How does a binder hold a surface that mixes greasy patches with charges of both signs? The site here, on an archaeal iron (metal) dependent repressor of the DtxR family, sets hydrophobic helix side chains among lysines, acids and polar loops. A nanobody must cover the first without stranding the rest away from water. Every structure and effect on binding below comes from a computer model's assessment of the interface, and none is measured.

Target: MITEVEGKYIMAIYEAQMNGIVGIGPKKMAEIMNVKRPTAYEVLNKLAGMGYLKKDMGKYTLTEEGMALARRVVRNHRIIETMLYRMGIEADRACTIASRIQVNIEDDVVELICNRLGNPKECPHGRPIPEGVDK

Starting nanobody: QVQLVESGGGLVRPGGSLRLSCAASGSTISNAVMGWYRQAPGKQRELVARILIDGSTKYADSVKGRFTISRDNAKNAVYLQMNSLKPEDTAVYYCNADEYGFGLLKYWGQGTQVTVSS

The two are predicted to dock like this:
């Protein structure tokens, strides 16, 4: 199981790929995460060692296994974010809270929440909610 | 670190038009998903329009066909053309930059007031 921080790294690389950006290197990741470069490098290499990332020309991209994980993490994030928003929590704060929960909630609980929300297709920021792979 | 400054708000009659501008500084927006959000009194801030890094756009249903988001990466700016304005469009409009589209590294402007009233 990956940590909250590792989930943020996976999500960042997923979003970059969805926006046509070919991988993220340690310098850029350190800027994104507001950490020192050695810290970002350590997390990226740990995720690569777990089989979720591959390193190519100094940048990290998702493997097939990493993409499956990323879609699940992002789905959890956007469903939780939507729930919090509809309960009256401001959209930016809902996003921050969702980032802390997204790897720490059971998938079946997330699916129940999604159903209670009416199976939304987008989050409050207009981003698509990835389809669940386990039905 | 990106700093965003909105301008172009004001008072306009129903059916009128306004063009909002968002000037970015401190970093280029070429690798950011840019957006316009709005917040009416007593309501949650809501998405109005979003423009992705590849230039594709997304709009709230309530503004489709009336509002157009655009970006000028050379000028480091984002715009919102608002046509056929209605009283329900009255809100503070905020520019948002989401660097690399991650949802984790977001920047907000201070907002510009748009008032649509007879």
């Amino acid at each position: 199981m990956i940590t909250e921080v590792e989930g943020k790294y996976i999500m960042a690389i997923y979003e970059a790929q969805m926006n046509g950006i070919v991988g993220i290197g340690p310098k850029k990741m350190a800027e994104i995460m507001n950490v020192k470069r050695p810290t970002a490098y350590e997390v990226l290499n740990k995720l690569a060692g777990m089989g979720y990332l591959k390193k190519d020309m100094g940048k990290y991209t998702l493997t097939e296994e990493g993409m499956a994980l990323a879609r699940r993490v992002v789905r959890n994030h956007r469903i939780i974010e939507t729930m919090l928003y509809r309960m009256g929590i401001e959209a930016d704060r809902a996003c921050t809270i969702a980032s802390r929960i997204q790897v720490n909630i059971e998938d079946d609980v997330v699916e129940l929440i999604c159903n209670r929300l009416g199976n939304p297709k987008e989050c409050p920021h207009g981003r698509p909610i990835p389809e669940g792979v386990d039905k | 670190q990106v700093q965003l400054v909105e301008s172009g708000g004001g008072l306009v009659r129903p059916g009128g038009s306004l063009r909002l501008s968002c000037a970015a500084s401190g970093s280029t927006i070429s690798n950011a998903v840019m957006g316009w959000y709005r917040q009416a009194p007593g309501k949650q801030r809501e998405l109005v329009a979003r423009i992705l890094i590849d230039g594709s756009t997304k709009y709230a249903d309530s503004v489709k066909g009336r509002f157009t988001i655009s970006r000028d990466n050379a000028k480091n700016a984002v715009y919102l053309q608002m046509n056929s304005l209605k009283p329900e469009d009255t809100a503070v409009y905020y520019c948002n930059a989401d660097e690399y589209g991650f949802g984790l590294l977001k920047y907000w402007g201070q907002g510009t007031q748009v008032t649509v009233s007879s």

Numbering runs sequentially along each chain, not by an antibody scheme. At the start, the binder's CDR3 lies across the target's helices from K8 to I32 and reaches target R127, CDR2 meets target N19 and E122, and the framework rests on target Y85, D92 and H125. Each step mutates the binder and is compared with the baseline, the best design so far.

What happens if CDR3 takes Y100→N and G103→D together?

Prediction: A loss, so the starting design remains the baseline. Binder Y100 packs against target I21, K28 and I32 and hydrogen bonds to K28, while G103 only grazes target C95 and R127. The variant cannot be placed with confidence. Losing the ring or adding a charge could each be responsible.

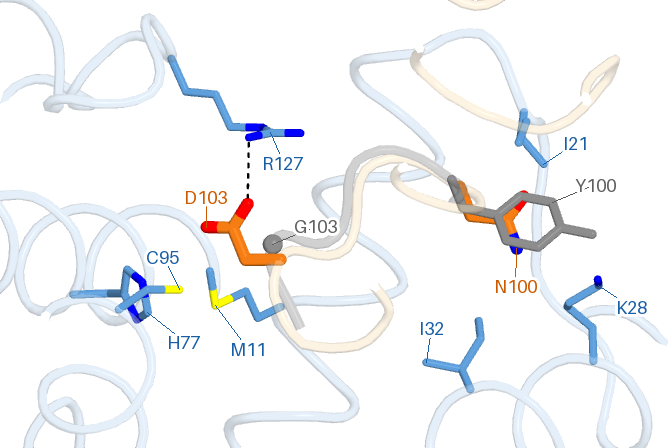
Y100→N and G103→D near target I21, K28, I32, C95 and R127, with old side chains gray, new ones orange and target residues blue. Throughout, dashed lines are the polar contacts of just the one model drawn; the description keeps to bonds found in a majority of the models.

How about two amides in CDR3, D98→N and L104→Q?

Prediction: The pair is expected to hurt and is dropped. Binder D98 forms a salt bridge with target R127, and L104 leans on target K8. The amides remove a charge and a hydrophobic surface at once, and no reliable pose emerges to separate the effects.

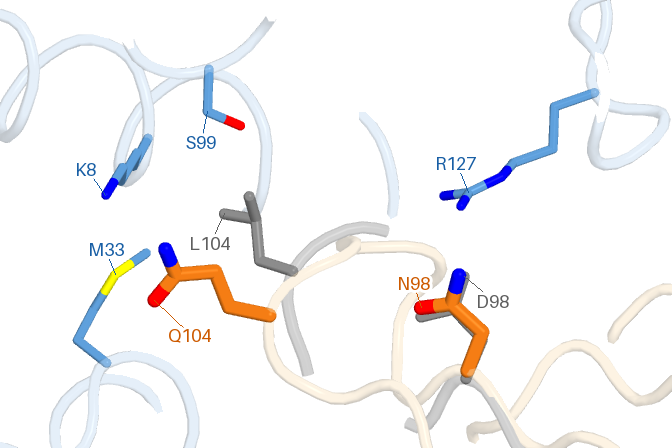
D98→N and L104→Q with target K8, M33 and R127.

What does V33→S do in CDR1?

Prediction: It is predicted to boost binding and enters the baseline. Valine brushes target N19 and serine brushes target R127, which explains little. Elsewhere, binder Y100 trades target I21 for A16 and I24, and Q44 gains a hydrogen bond to the target's G88 backbone, while binder R50 stops packing on target R127 and F102 leaves target A12. The benefit may lie in this resettling.

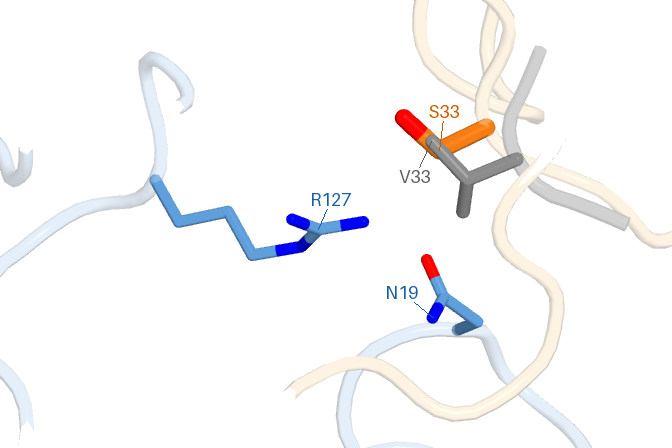
V33→S with target N19 and R127.

And E99→L, which swaps a CDR3 acid for a hydrophobic side chain?

Prediction: A large loss, and the baseline stands. Binder E99 makes only glancing contact with target E15 and K28, yet with leucine the model finds no convincing complex. Such faint contacts do not account for the result; the shape of the loop may be involved.

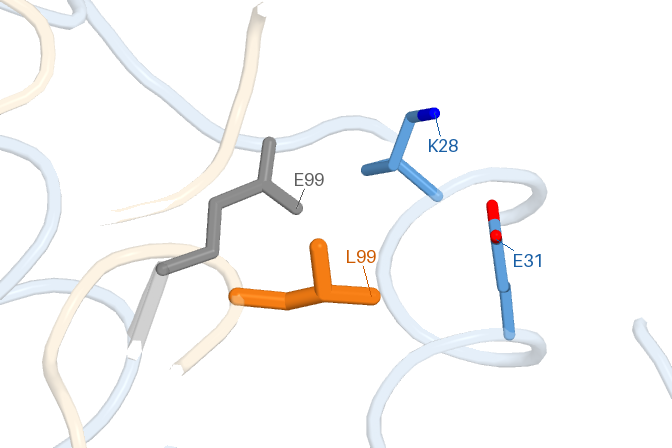
E99→L with target K28 and E31.

What follows from changing the CDR3 neighbours Y100→N and G101→A?

Prediction: This variant is a far poorer predicted binder and is set aside. Binder Y100 now covers target A16, I24, K28 and I32, and G101 lies close to target E15 and R127. The pose becomes uncertain. Asparagine offers less packing surface and alanine restricts the backbone, so either could contribute.

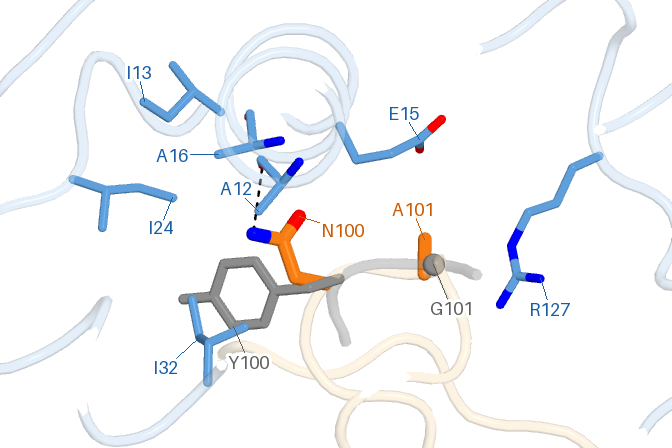
Y100→N and G101→A among target E15, A16, I24, I32 and R127.

Suppose CDR3 has its charges rearranged, with Y100→R and K106→E?

Prediction: The combination is computed to be strongly unfavorable and is not kept. Binder K106 pairs with target D92, so glutamate would put acid against acid. Arginine would bring a positive charge to the largely hydrophobic patch beside target K28. Both explanations are inferences, since the variant has no trustworthy pose.

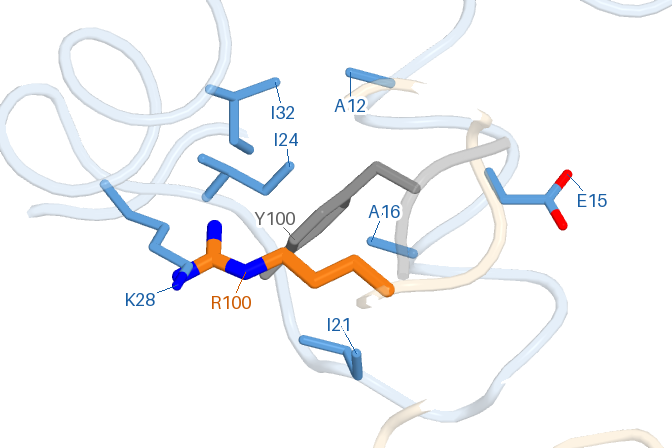
Y100→R near target A16, I24, K28 and I32, with the variant laid onto the earlier design's pose.

What if CDR3 is trimmed by L105→A?

Prediction: Trimming is predicted to diminish binding, so leucine stays. Binder L105 just reaches target K28 and I32, whereas alanine makes no lasting contact, and neighbouring L104 loses its packing on target A12. The leucine may help hold this stretch of loop against the helices.

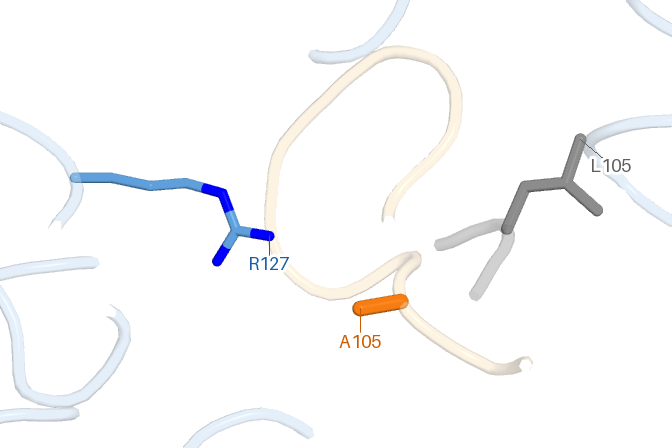
L105→A with target R127, the old binder laid onto the new pose.

How does E99→L fare alongside F102→T, also in CDR3?

Prediction: A gain, and both mutations join the baseline. Binder F102, which by now sits against target M11, V74, H77 and R78, gives way to a threonine on target A12, while L99 only skims target E31. Binder I53 and Y100 pick up target I21, and Y100 hydrogen bonds to target E31 while leaving A16 and I24. Binder Q44 loses its bond to target G88.

Since E99→L alone is a large predicted loss, its effect evidently depends on its neighbours. The smaller residue at 102 may let the loop sit differently, but F102→T is not tested alone.

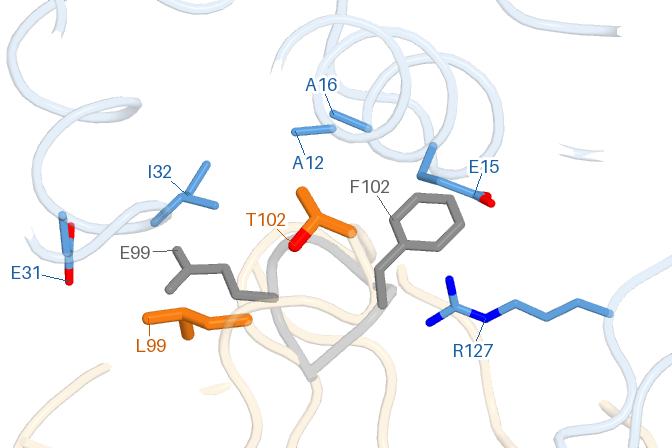
E99→L and F102→T near target A12, A16, E31 and I32, with the old binder laid onto the new pose.

What should we expect from R50→H in CDR2?

Prediction: Histidine is computed to be unfavorable, and arginine is retained. Binder R50 sits near the like charge of target R127, but it also hydrogen bonds to the target's H125 backbone. The shorter histidine scarcely reaches H125. Binder Y37 loses its own bond to that residue, and L104 slips off target M11 and A12. Arginine's reach seems to outweigh any repulsion.

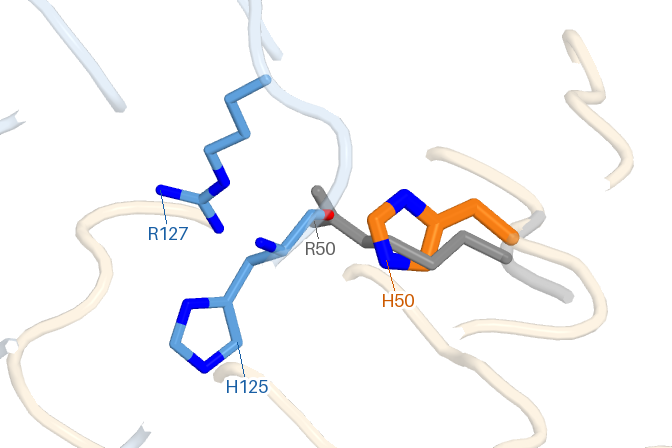
R50→H with target H125 and R127.

Where do I53→K in CDR2 and L104→M in CDR3 take us?

Prediction: They give a better predicted binder, which becomes the baseline. Binder K53 keeps the packing on target N19, gives up I21 and adds a backbone hydrogen bond to N19. The backbones of binder N31 and Y100 also bond to N19, while that of G101 lets go, and N31 packs on target I21. M104 covers the same target residues as leucine: K8, M11, A12, I32 and M33. The reorganized bonding or methionine's flexibility could help, and neither mutation can be credited alone.

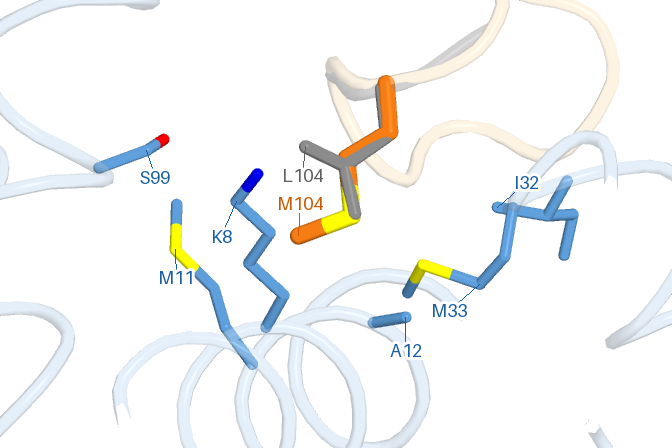
L104→M among target K8, M11, A12, I32 and M33.

What is the effect of Y100→D by itself in CDR3?

Prediction: It is expected to hurt badly and is discarded. The binder's tyrosine packs on target I21, K28, E31 and I32, with hydrogen bonds to E31 and, through its backbone, N19. With aspartate, no dependable pose remains. A short acid cannot supply that surface and may repel E31. Loss of the ring would also fit the earlier asparagine and arginine variants.

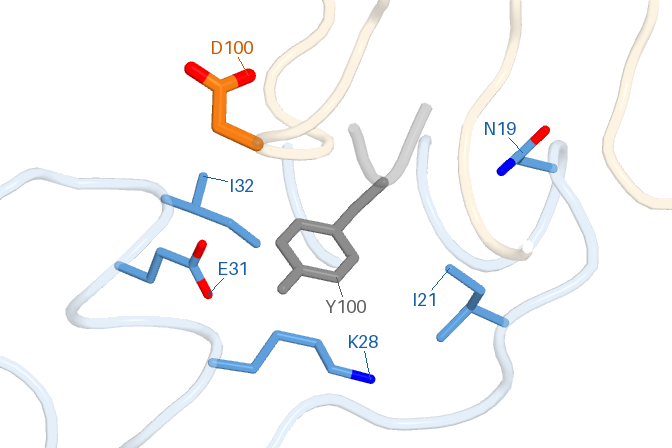
Y100→D near target N19, I21, K28, E31 and I32, with the variant laid onto the earlier design's pose.

How does a larger residue, L52→Y, do in CDR2?

Prediction: A loss, leaving the baseline unchanged. Leucine is on the fringe of target M18 and N19, and tyrosine on the fringe of target N19 and G126. The ring finds no substantial packing, but the contacts do not show why it costs anything.

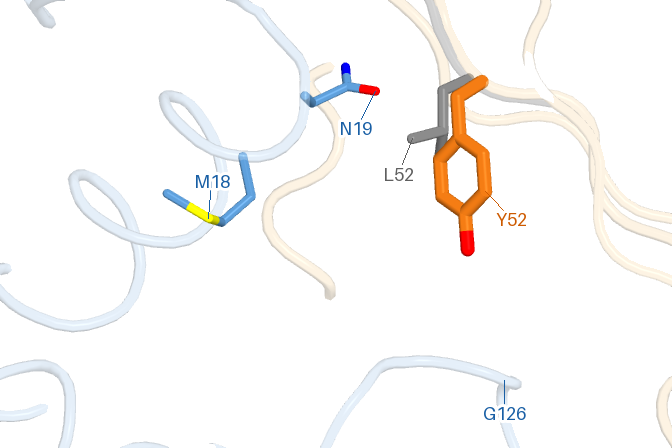
L52→Y with target M18, N19 and G126.

What about D98→S, alone in CDR3?

Prediction: Serine is predicted to diminish binding sharply, so aspartate stays. Binder D98 makes the salt bridge to target R127, and without it the model cannot settle on a pose. Serine and the earlier asparagine both lack the negative charge, which suggests that this ion pair is an anchor.

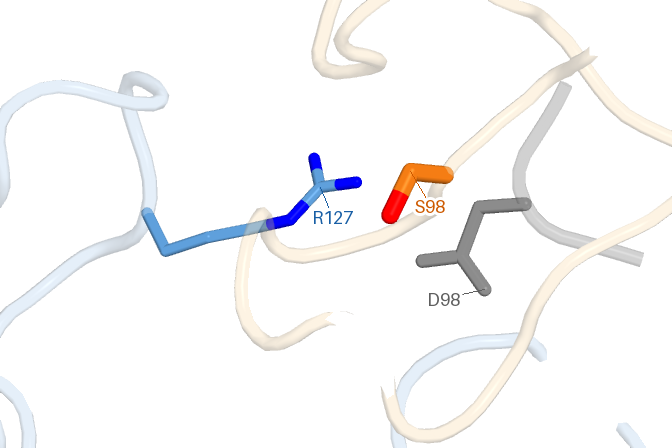
D98→S with target R127.

What comes of removing a side chain in CDR2 and adding one in CDR3, R50→G and G101→N?

Prediction: A large loss, and neither is adopted. Binder R50 bonds to the target's H125 backbone, and the backbone of binder G101 bonds to target R127. The variant's placement is unreliable. Glycine cannot replace arginine's reach and asparagine may crowd the loop, but their shares are unknown.

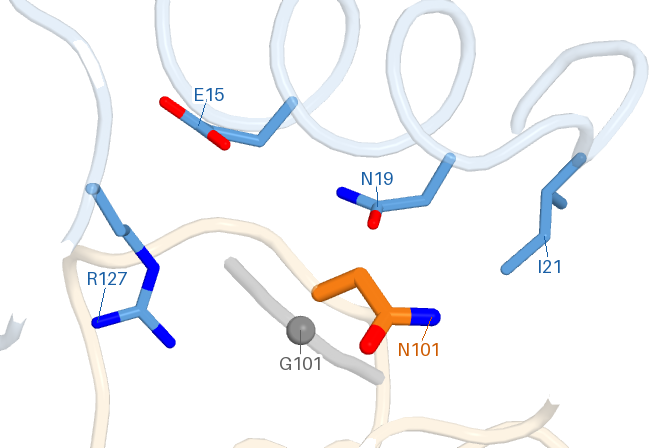
G101→N near target E15, N19, I21 and R127.

Now exchange lysines for small polar residues: what do K53→N in CDR2 and K106→S in CDR3 do?

Prediction: They make a much poorer predicted binder, and both lysines remain. Binder N53 bonds to the target's N19 backbone but lacks lysine's packing there, while S106 loses the salt bridge to target D92 and finds no steady partner. Binder N31 and Y100 lose their bonds to target N19, although G101 regains one, and binder Y37 loses its bond to target H125. The missing salt bridge is a plausible cause, though not an isolated one.

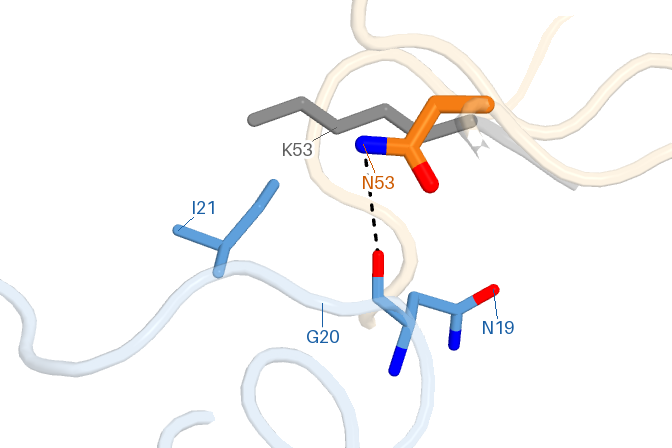
K53→N with target N19, G20 and I21.

What does D54→T bring to CDR2?

Prediction: Threonine is computed to be favorable and is carried into the baseline. Aspartate lightly touches target N19, and threonine lightly touches both N19 and G20. Next door, binder K53 gains packing on target I21. A neutral residue may let CDR2 settle more closely against this uncharged loop.

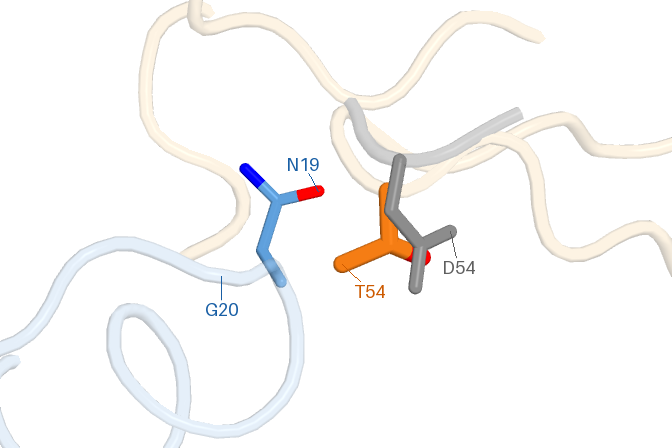
D54→T with target N19 and G20.

What difference does a methyl group make, with T102→S in CDR3?

Prediction: Removing it is expected to hurt, so threonine is kept. Binder T102 packs on target A12 and A16, and serine on A12 and I32. Binder G101 loses its backbone bond to target R127, and M104 comes off target M11 and A12. The branched side chain probably helps seat the surrounding loop.

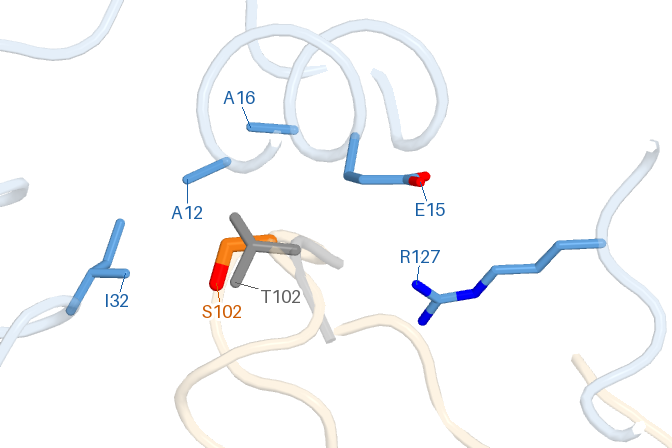
T102→S near target A12, A16, I32 and R127.

And what does an aromatic ring do in CDR3, with G101→F?

Prediction: A large loss, and glycine stays. Binder G101 uses its backbone to bond to target R127, and the phenylalanine variant yields no credible pose. Together with the alanine and asparagine variants, this suggests that the position lacks room for a side chain or needs glycine's backbone freedom.

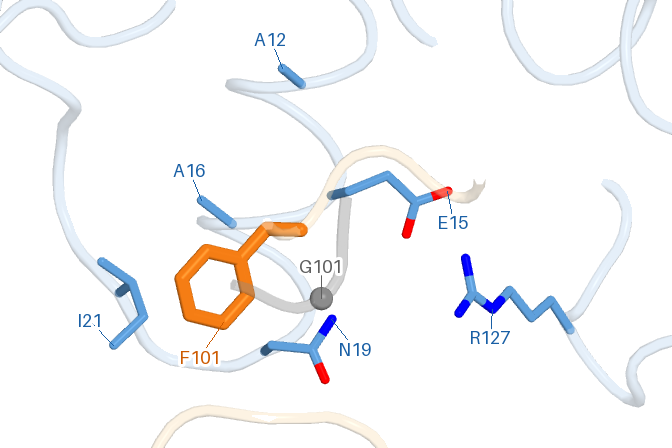
G101→F among target E15, A16, N19, I21 and R127.

The best design overall carries V33→S, I53→K, D54→T, E99→L, F102→T and L104→M. It is a far better predicted binder than the start, with a confidently modelled interface.

Final nanobody: QVQLVESGGGLVRPGGSLRLSCAASGSTISNASMGWYRQAPGKQRELVARILKTGSTKYADSVKGRFTISRDNAKNAVYLQMNSLKPEDTAVYYCNADLYGTGMLKYWGQGTQVTVSS

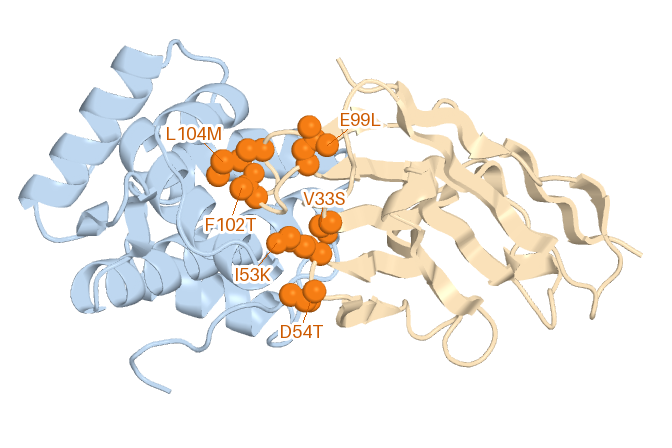
The whole final complex, with the target pale blue, the binder pale orange and side chains that differ from the start as orange spheres.

So what does this target want? On its helices, the predictions favor hydrophobic cover from CDR3: tyrosine at binder 100 over target I21, K28 and I32 and bonded to E31, a compact threonine at 102 on target A12 and A16, methionine or leucine at 104 near target M11 and M33, and leucine at 105 beside target I32.

Around that core they favor matched polar partners: an acid at binder 98 and glycine at 101 for target R127, a long arginine at 50 for the target's H125 backbone and, less certainly, lysine at 106 for target D92. Target N19 bonds to the backbone at binder 31, 53 and 100, with a neutral threonine favored nearby at 54 and serine at 33. Binder Y37, Q44, R45, K58 and W108 also contact the target, but their importance is untested.

The predictions argue against losing the ring at 100, neutralizing 98, adding a side chain at 101, shortening 50, 102 or 105, and putting tyrosine at 52. They also warn against judging a mutation apart from its neighbours, since leucine at 99 is favored here only in company with threonine at 102.